User: The target is a DUF7734 domain-containing protein from Cyanophyceae.

Target sequence: MSAPIGFRLEKYGRKHPEEVLIVNLQKASGEPDTVLIYNGYSSSLMHSTIYDPDIPLITKEDQIISIDRLASPYDPVQPNYLQTGLTRQEMEQLLLQENI

Starting minibinder sequence: SLKELVKFIRERYGVSAPKRSFRLGGMSKKEALIEISENIIKDYPGDKELVSLAKEVLKEAKEAKDEDIDLEDIAILNFFLAFYPPNQ

Computed backbone of the complex, before any changes:
Amino acid sequence: MSAPIGFRLEKYGRKHPEEVLIVNLQKASGEPDTVLIYNGYSSSLMHSTIYDPDIPLITKEDQIISIDRLASPYDPVQPNYLQTGLTRQEMEQLLLQENI
Amino acid sequence: SLKELVKFIRERYGVSAPKRSFRLGGMSKKEALIEISENIIKDYPGDKELVSLAKEVLKEAKEAKDEDIDLEDIAILNFFLAFYPPNQ
Repeated sequence: MSAPIGFRLEKYGRKHPEEVLIVNLQKASGEPDTVLIYNGYSSSLMHSTIYDPDIPLITKEDQIISIDRLASPYDPVQPNYLQTGLTRQEMEQLLLQENI
Repeated sequence: SLKELVKFIRERYGVSAPKRSFRLGGMSKKEALIEISENIIKDYPGDKELVSLAKEVLKEAKEAKDEDIDLEDIAILNFFLAFYPPNQ
């Protein structure tokens, strides 16, 4: 029904350049990954894949463990976590509120 | 050059990003590099060497062919902006 969440999160990042999203997930293989989303760009921090503009880094086979929203840029002296431990469902509600 | 900018931020700021997948979110490599270079200039006005290199890269990016731009270098610069606050 909705677009893949990976693309929706990229749209959120483009709309909110003042934020960084950190997505903790488990790949279908069982391996962990962390996806960083900032300013509409997304990066997998633990896996390299062949670039395909039609395939988001977070696939339907991946399980989202949690999503953190941080103020950008990250300040190690005083990190500003806006929200931590968001579930997929909680994040999807935020995306709906943003018309994403 | 882009290689010099990437080397500078690795050495000066200790950026240690692993090789990884990176998506441009619908932008071309040229558009992304222009945007990221402009953001470095805006966010780090107190680091004159960084700003000088970023201005050079911005000029080069405007003239570059997309195929000549290394996606991994863009990813490193984006990681730098996201995680290394200006504090100088």

All structures here, and all verdicts on whether a substitution helps, harms or preserves binding, are computed rather than measured.

What does A82L do to the binder?

Advisor: The mutant ranks about level with the starting sequence. In binder helix 4, Ala82 touches target Tyr38 and shares a backbone hydrogen bond with target Tyr74. Leucine keeps these and also reaches target Val20 and Leu36, but binder Leu81 loses contact with Tyr38, which may cancel the gain. Ala82 stays.

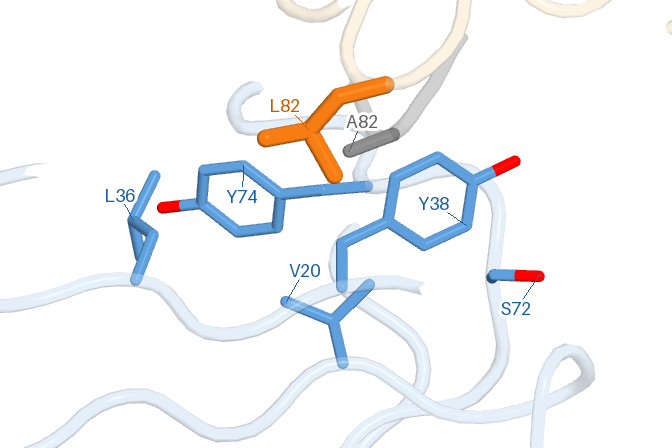
A82L, with the old side chain in gray, the new one in orange, and target Val20, Leu36, Tyr38, Ser72 and Tyr74 in blue. In every panel, a dashed line is a polar contact in that particular model; the text follows the consensus of the predictions, so the two can differ.

User: How about S21P?

Advisor: The rank is essentially unchanged. Ser21, in binder strand 1, hydrogen bonds with target Ser44, His47 and Thr49. Proline, lacking a hydroxyl and a backbone NH, keeps only the Ser44 bond among these, but adds one to target Ser43 and rests against His47. Binder Arg23 also loses some bonds to the target backbone. The new contacts may compensate, and serine stays.

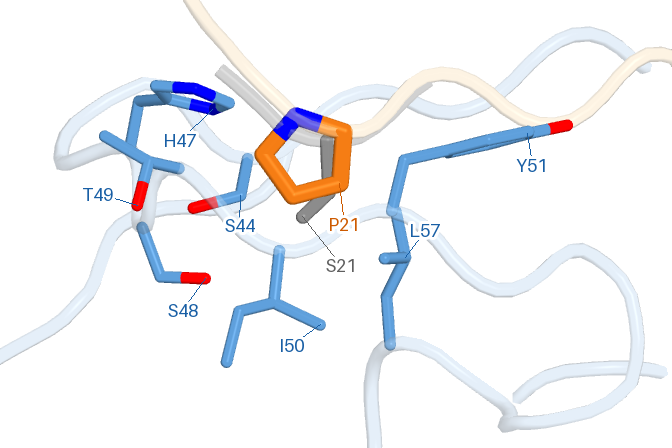
S21P beside target Ser44, His47, Thr49 and Leu57.

User: And I36P?

Advisor: It ranks lower and is dropped. Ile36, in binder helix 2, lies against target Tyr41. The mutant has no reliably predicted placement, so its contacts are unknown, but proline plausibly disturbs the helix while removing a hydrophobic partner for the ring.

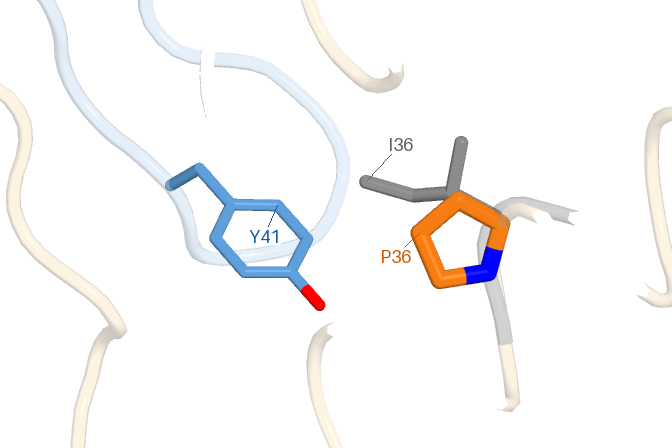
I36P next to target Tyr41.

User: What happens with M27R?

Advisor: This mutant ranks higher and becomes the parent sequence, on which further substitutions are made. Met27, in a binder loop, touches only target Tyr41. Arginine keeps that contact and adds hydrogen bonds to Tyr41 and the backbone of target Asn39. It also lies against the similarly charged target Arg14, whose salt bridge with binder Glu35 disappears. The new bonds appear to outweigh those costs.

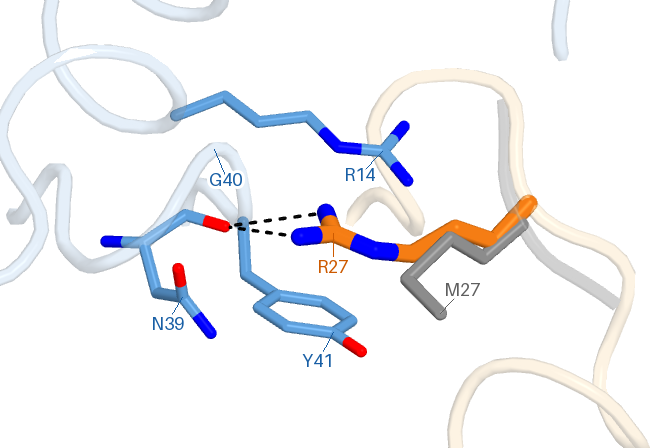
M27R among target Arg14, Asn39, Gly40 and Tyr41.

User: How does L81R fare?

Advisor: It ranks lower than the parent sequence. Leu81, in binder helix 4, rests against target Tyr38, whereas arginine hydrogen bonds to it. Binder Phe79 gains a contact with target Leu45, but nonpolar packing seems to suit Tyr38 better than a charged partner does. Leucine stays.

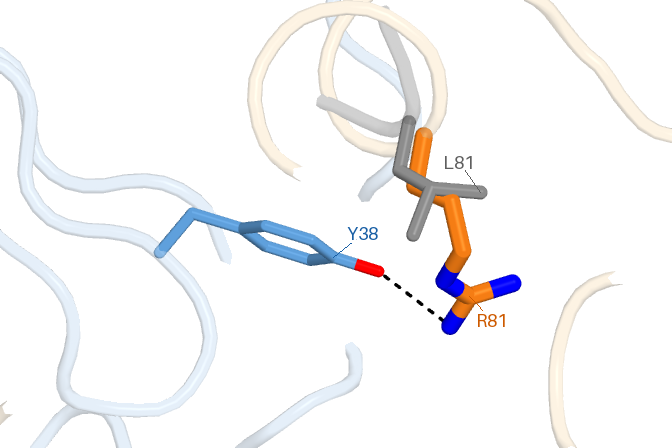
L81R beside target Tyr38.

User: What about E35Y + N78D?

Advisor: The pair ranks far lower and is discarded. In the parent sequence, Glu35 of helix 2 hydrogen bonds to target Asn39 and Tyr41, and Asn78 of helix 4 touches that same tyrosine. No dependable complex is predicted for the mutant. Added bulk or a relocated charge could upset the surroundings of Tyr41, but neither substitution can be blamed alone.

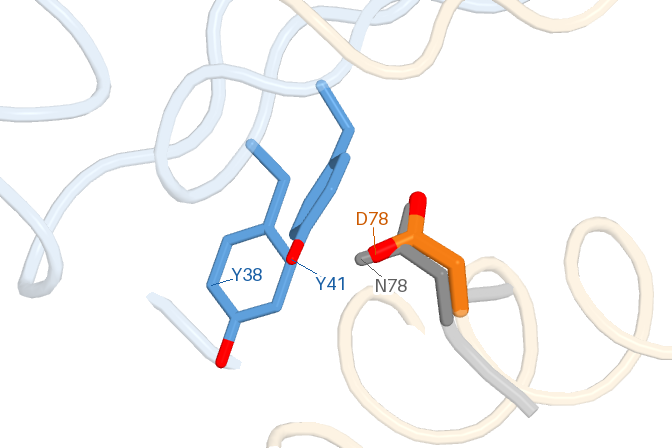
N78D near target Tyr38 and Tyr41.

User: Where does K19E + F79S land?

Advisor: It ranks about even, so the parent sequence stands. Lys19, in a binder loop, only grazes target Ser48, while glutamate settles against target Ser43. Binder position 79, in helix 4, has no consistent target contact as either phenylalanine or serine here, which may explain the tolerance. Binder Arg27 trades its hydrogen bond to target Tyr41 for one to the backbone of target Gly40.

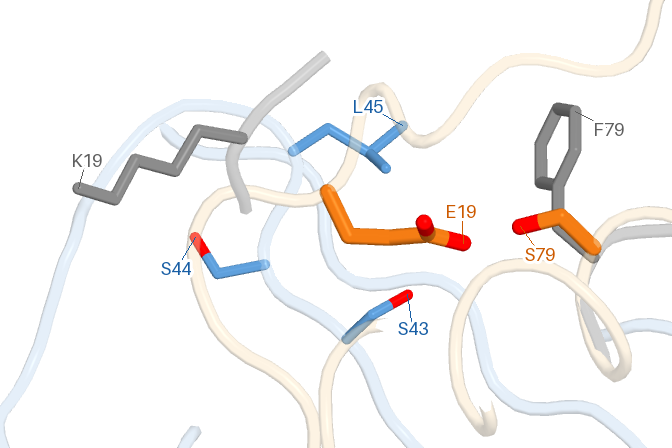
K19E + F79S near target Ser43, Ser44 and Leu45, with the old binder laid onto the new pose.

User: What does R27V do?

Advisor: Valine ranks lower. It still touches target Tyr41, but cannot make arginine's hydrogen bonds to that residue and the target Asn39 backbone. The salt bridge between binder Glu35 and target Arg14 returns, apparently without making up the loss. Arg27 stays.

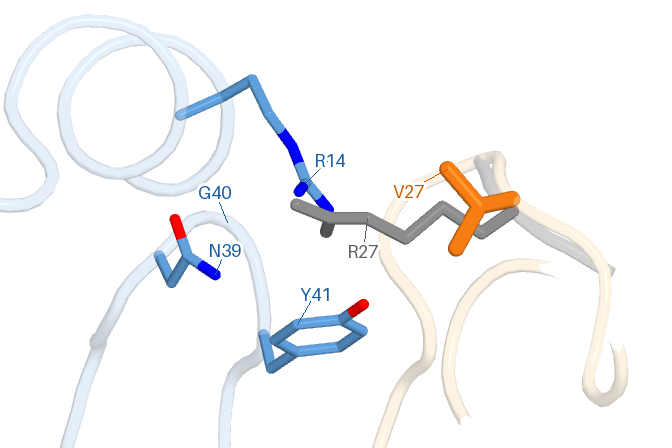
R27V with target Arg14, Asn39, Gly40 and Tyr41.

User: And G25T?

Advisor: This one ranks far lower. Gly25 sits in a binder loop, just brushing target Glu10, Arg14 and Gly40. The threonine mutant cannot be placed with confidence. A branched side chain may not fit, or the loop may need backbone angles that favor glycine, which is retained.

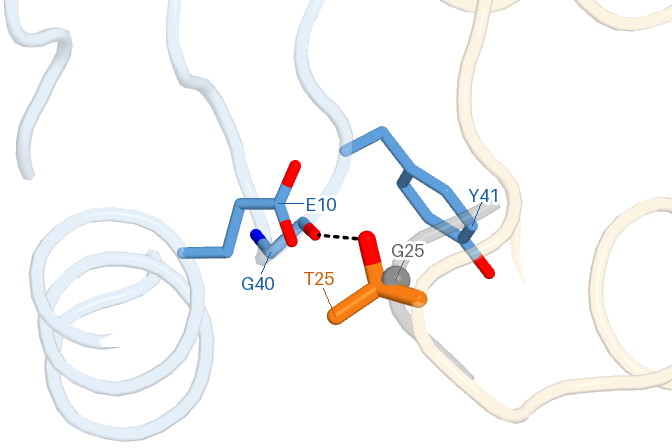
G25T near target Glu10, Gly40 and Tyr41.

User: How does A32M compare?

Advisor: Methionine ranks far lower and is not kept. Ala32, in binder helix 2, sets its methyl group against target Tyr41. The mutant's binding geometry is too uncertain to read, but a longer side chain would plausibly crowd the space the ring occupies.

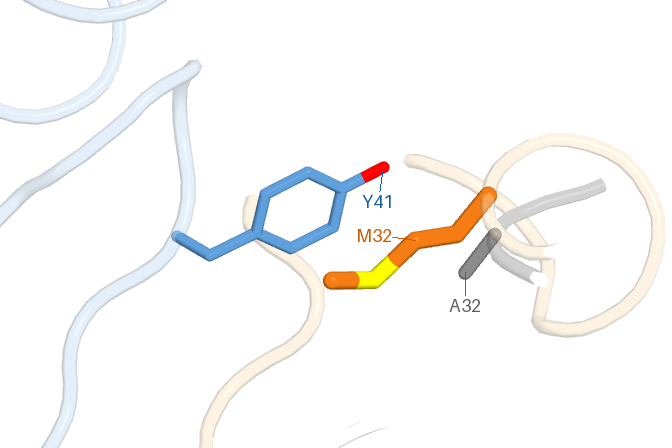
A32M beside target Tyr41.

User: What about Y84I?

Advisor: The mutant ranks far higher and is the new parent sequence. Tyr84, in the loop after binder helix 4, hardly reaches target Tyr74, and isoleucine only skims target Pro73. Elsewhere, binder Lys19 gains a backbone hydrogen bond to target Ser48, and binder Phe79 meets target Ser43. The effect may be indirect, since the contacts at position 84 do not explain it.

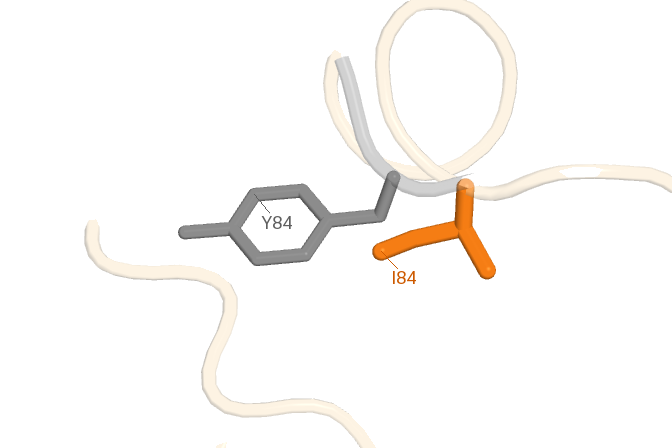
Y84I, with no target residue close enough to be drawn.

User: What comes of S21A?

Advisor: The rank hardly moves, and serine stays. Alanine gives up the hydrogen bonds to target Thr49 but still touches it, and its backbone pairs with target Ser44, His47 and now Ser48. Binder Lys19 loses its own bond to Ser48. The serine hydroxyl seems dispensable when the backbone pairing holds.

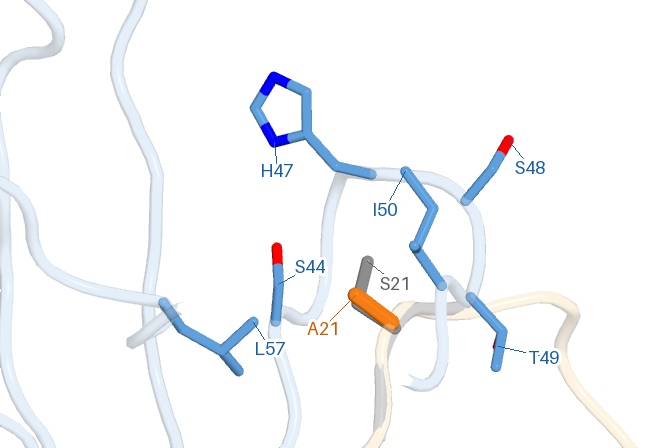
S21A among target Ser44, His47, Ser48 and Thr49.

User: And R20A?

Advisor: It ranks on a par with the parent sequence and is not adopted. In binder strand 1, arginine and alanine both touch target Leu45, suggesting that the long charged side chain adds little here. Binder Lys19 again loses its bond to target Ser48 at no evident cost.

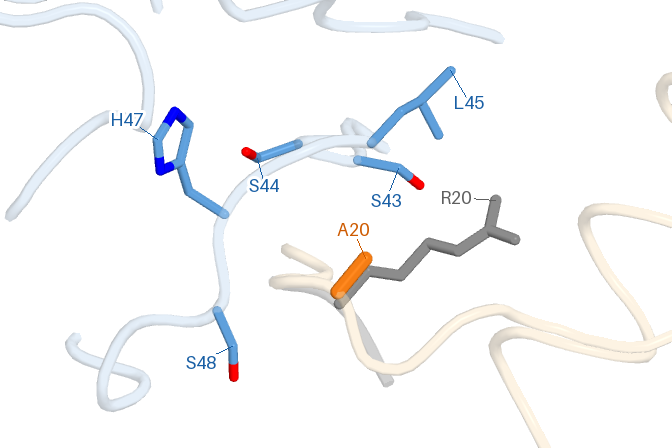
R20A near target Ser43, Ser44, Leu45 and Ser48.

User: How does R27H do?

Advisor: Histidine ranks far lower, so arginine remains. The ring lies against target Arg14 and Tyr41 but lacks the hydrogen bonds to target Asn39 and Tyr41, while binder Glu35 regains its salt bridge with Arg14. The missing bonds probably matter, though valine lacks them too, and the contacts leave the steeper fall unexplained.

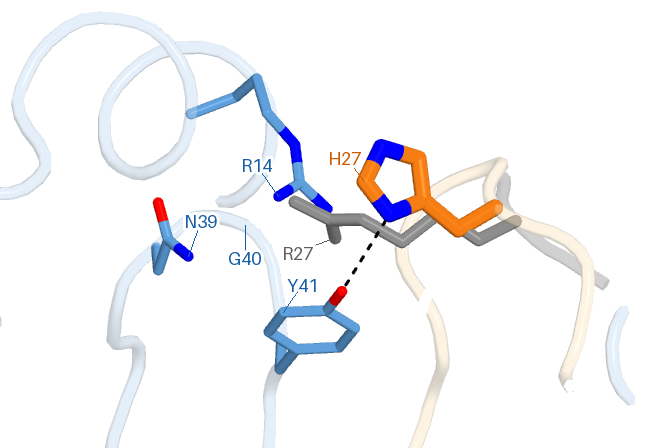
R27H beside target Arg14, Asn39, Gly40 and Tyr41.

User: What happens with K19H + F83T?

Advisor: Together they rank higher, and both enter the parent sequence. Binder His19 lacks lysine's backbone bond to target Ser48 and only brushes target Ser43, Ser44 and Leu45. In binder helix 4, Phe83 lies against target Leu36 and Tyr74, whereas threonine scarcely meets target Pro73 and Tyr74.

The gains appear elsewhere. Binder Arg20 now pairs its backbone with target Ser44 and touches Ser48, and binder Arg27 bonds to the target Gly40 backbone in place of Tyr41. A small resettling of the interface may be responsible, but the credit cannot go to either substitution alone.

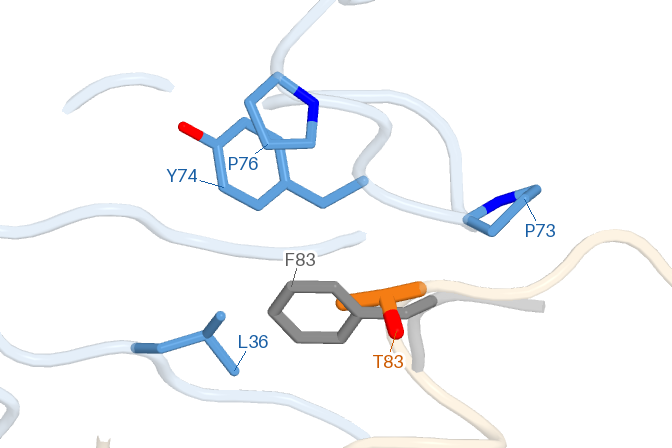
F83T near target Leu36, Pro73, Tyr74 and Pro76.

User: What about F22V?

Advisor: It ranks much the same, leaving Phe22 in place. This residue of binder strand 1 leans on target Tyr41, and valine does likewise while also meeting target Ser43. Binder His19 gains a hydrogen bond to target Ser44 as binder Arg20 loses one. A smaller hydrophobic side chain appears sufficient at position 22.

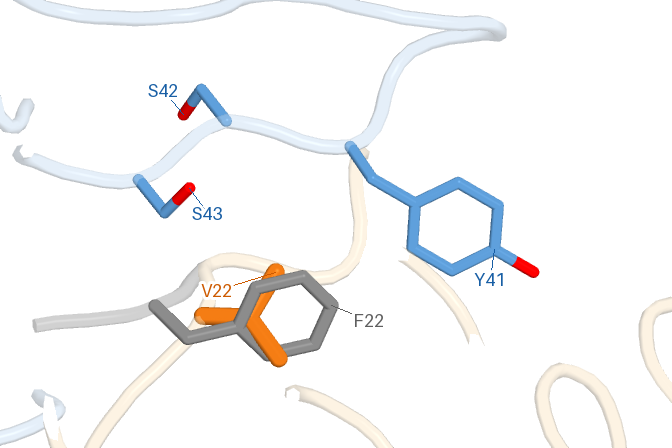
F22V with target Tyr41, Ser42 and Ser43.

User: How does S21E + L81V fare?

Advisor: The combination ranks lower and is set aside. Binder Glu21 keeps serine's bonds to target Ser44 and Thr49 and touches target Leu57, but loses the bond to target His47. Binder Arg23 also loses its bond to the target Asp52 backbone. Binder Val81 still meets target Tyr38, as leucine does. The new charge, the shorter side chain at 81, or both could be responsible.

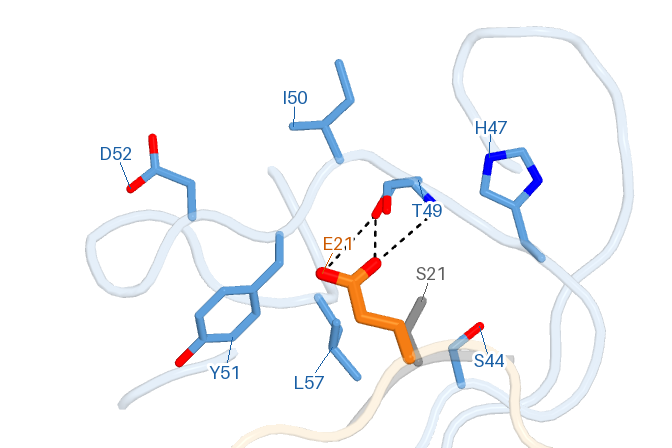
S21E among target Ser44, His47, Thr49, Asp52 and Leu57.

User: And R20Q + S21P?

Advisor: This mutant ranks lower, so the parent sequence is unchanged. Both binder positions still touch target Ser44 but lose their backbone hydrogen bonds with it, and position 21 also loses its bonds to target His47 and Thr49. S21P alone, in the starting sequence, keeps the Ser44 bond and its rank. Lost strand pairing is therefore a plausible cause, though it cannot be assigned to one substitution.

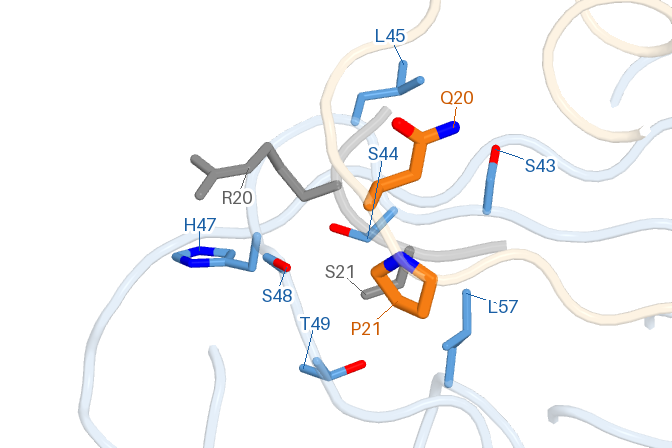
R20Q + S21P near target Ser44, Leu45, His47, Ser48 and Thr49.

User: What does R27M + L81K do?

Advisor: It ranks lower and is not carried forward. Binder Met27 touches target Tyr41 without arginine's bonds to the backbone of target Asn39 and Gly40, and binder Glu35 pairs with target Arg14 again. Binder Lys81 keeps contact with target Tyr38 and adds a hydrogen bond to it. The results for M27R and L81R suggest that both substitutions could contribute.

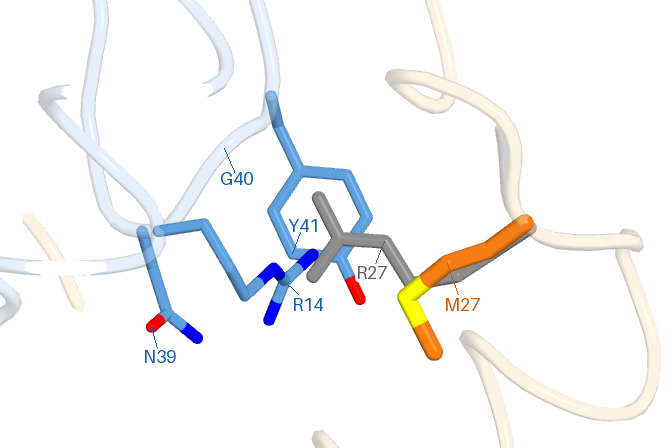
R27M beside target Arg14, Asn39, Gly40 and Tyr41.

User: Which design is best overall, and what does this target want from a binder?

Advisor: The best is K19H + M27R + F83T + Y84I, which ranks far higher than the start and has a confidently predicted interface.

Final sequence: SLKELVKFIRERYGVSAPHRSFRLGGRSKKEALIEISENIIKDYPGDKELVSLAKEVLKEAKEAKDEDIDLEDIAILNFFLATIPPNQ

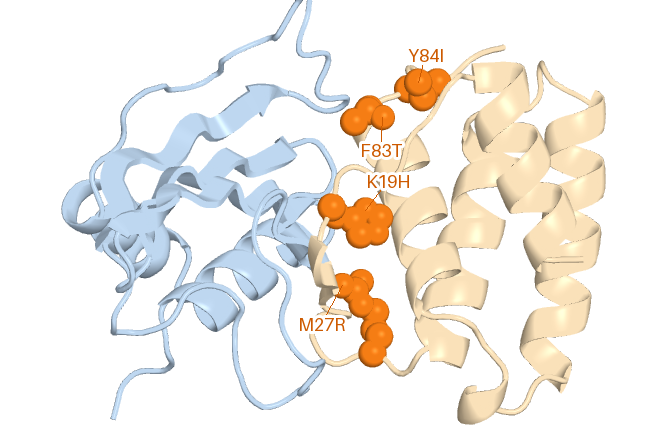
The whole final complex, with the target in pale blue, the binder in pale orange and side chains that differ from the start as orange spheres.

The predictions favor a close fit around target Tyr41, supplied by binder Phe22, Leu24, Arg27, Ala32, Glu35, Ile36 and Asn78. Position 32 seems to need a small side chain, while 22 accepts valine as well as phenylalanine. At 27, arginine outranks methionine, valine and histidine, probably because it can hydrogen bond to the target backbone around Asn39.

They also favor backbone pairing between binder strand 1 and target Ser42 and Ser44, with some freedom in the side chains at 20 and 21. Binder Arg23 forms a salt bridge with target Glu10 and bonds to a target loop, though no mutant tests it. In helix 4, nonpolar Leu81 and Ala82 cover target Tyr38, and just beyond, isoleucine is strongly preferred to tyrosine at 84 for unclear reasons.

For predicted binding, the things to avoid in the binder are proline at 36, added bulk at 25 or 32, positive charge at 81, the E35Y + N78D pair, and changes that undo the backbone pairing with target Ser44.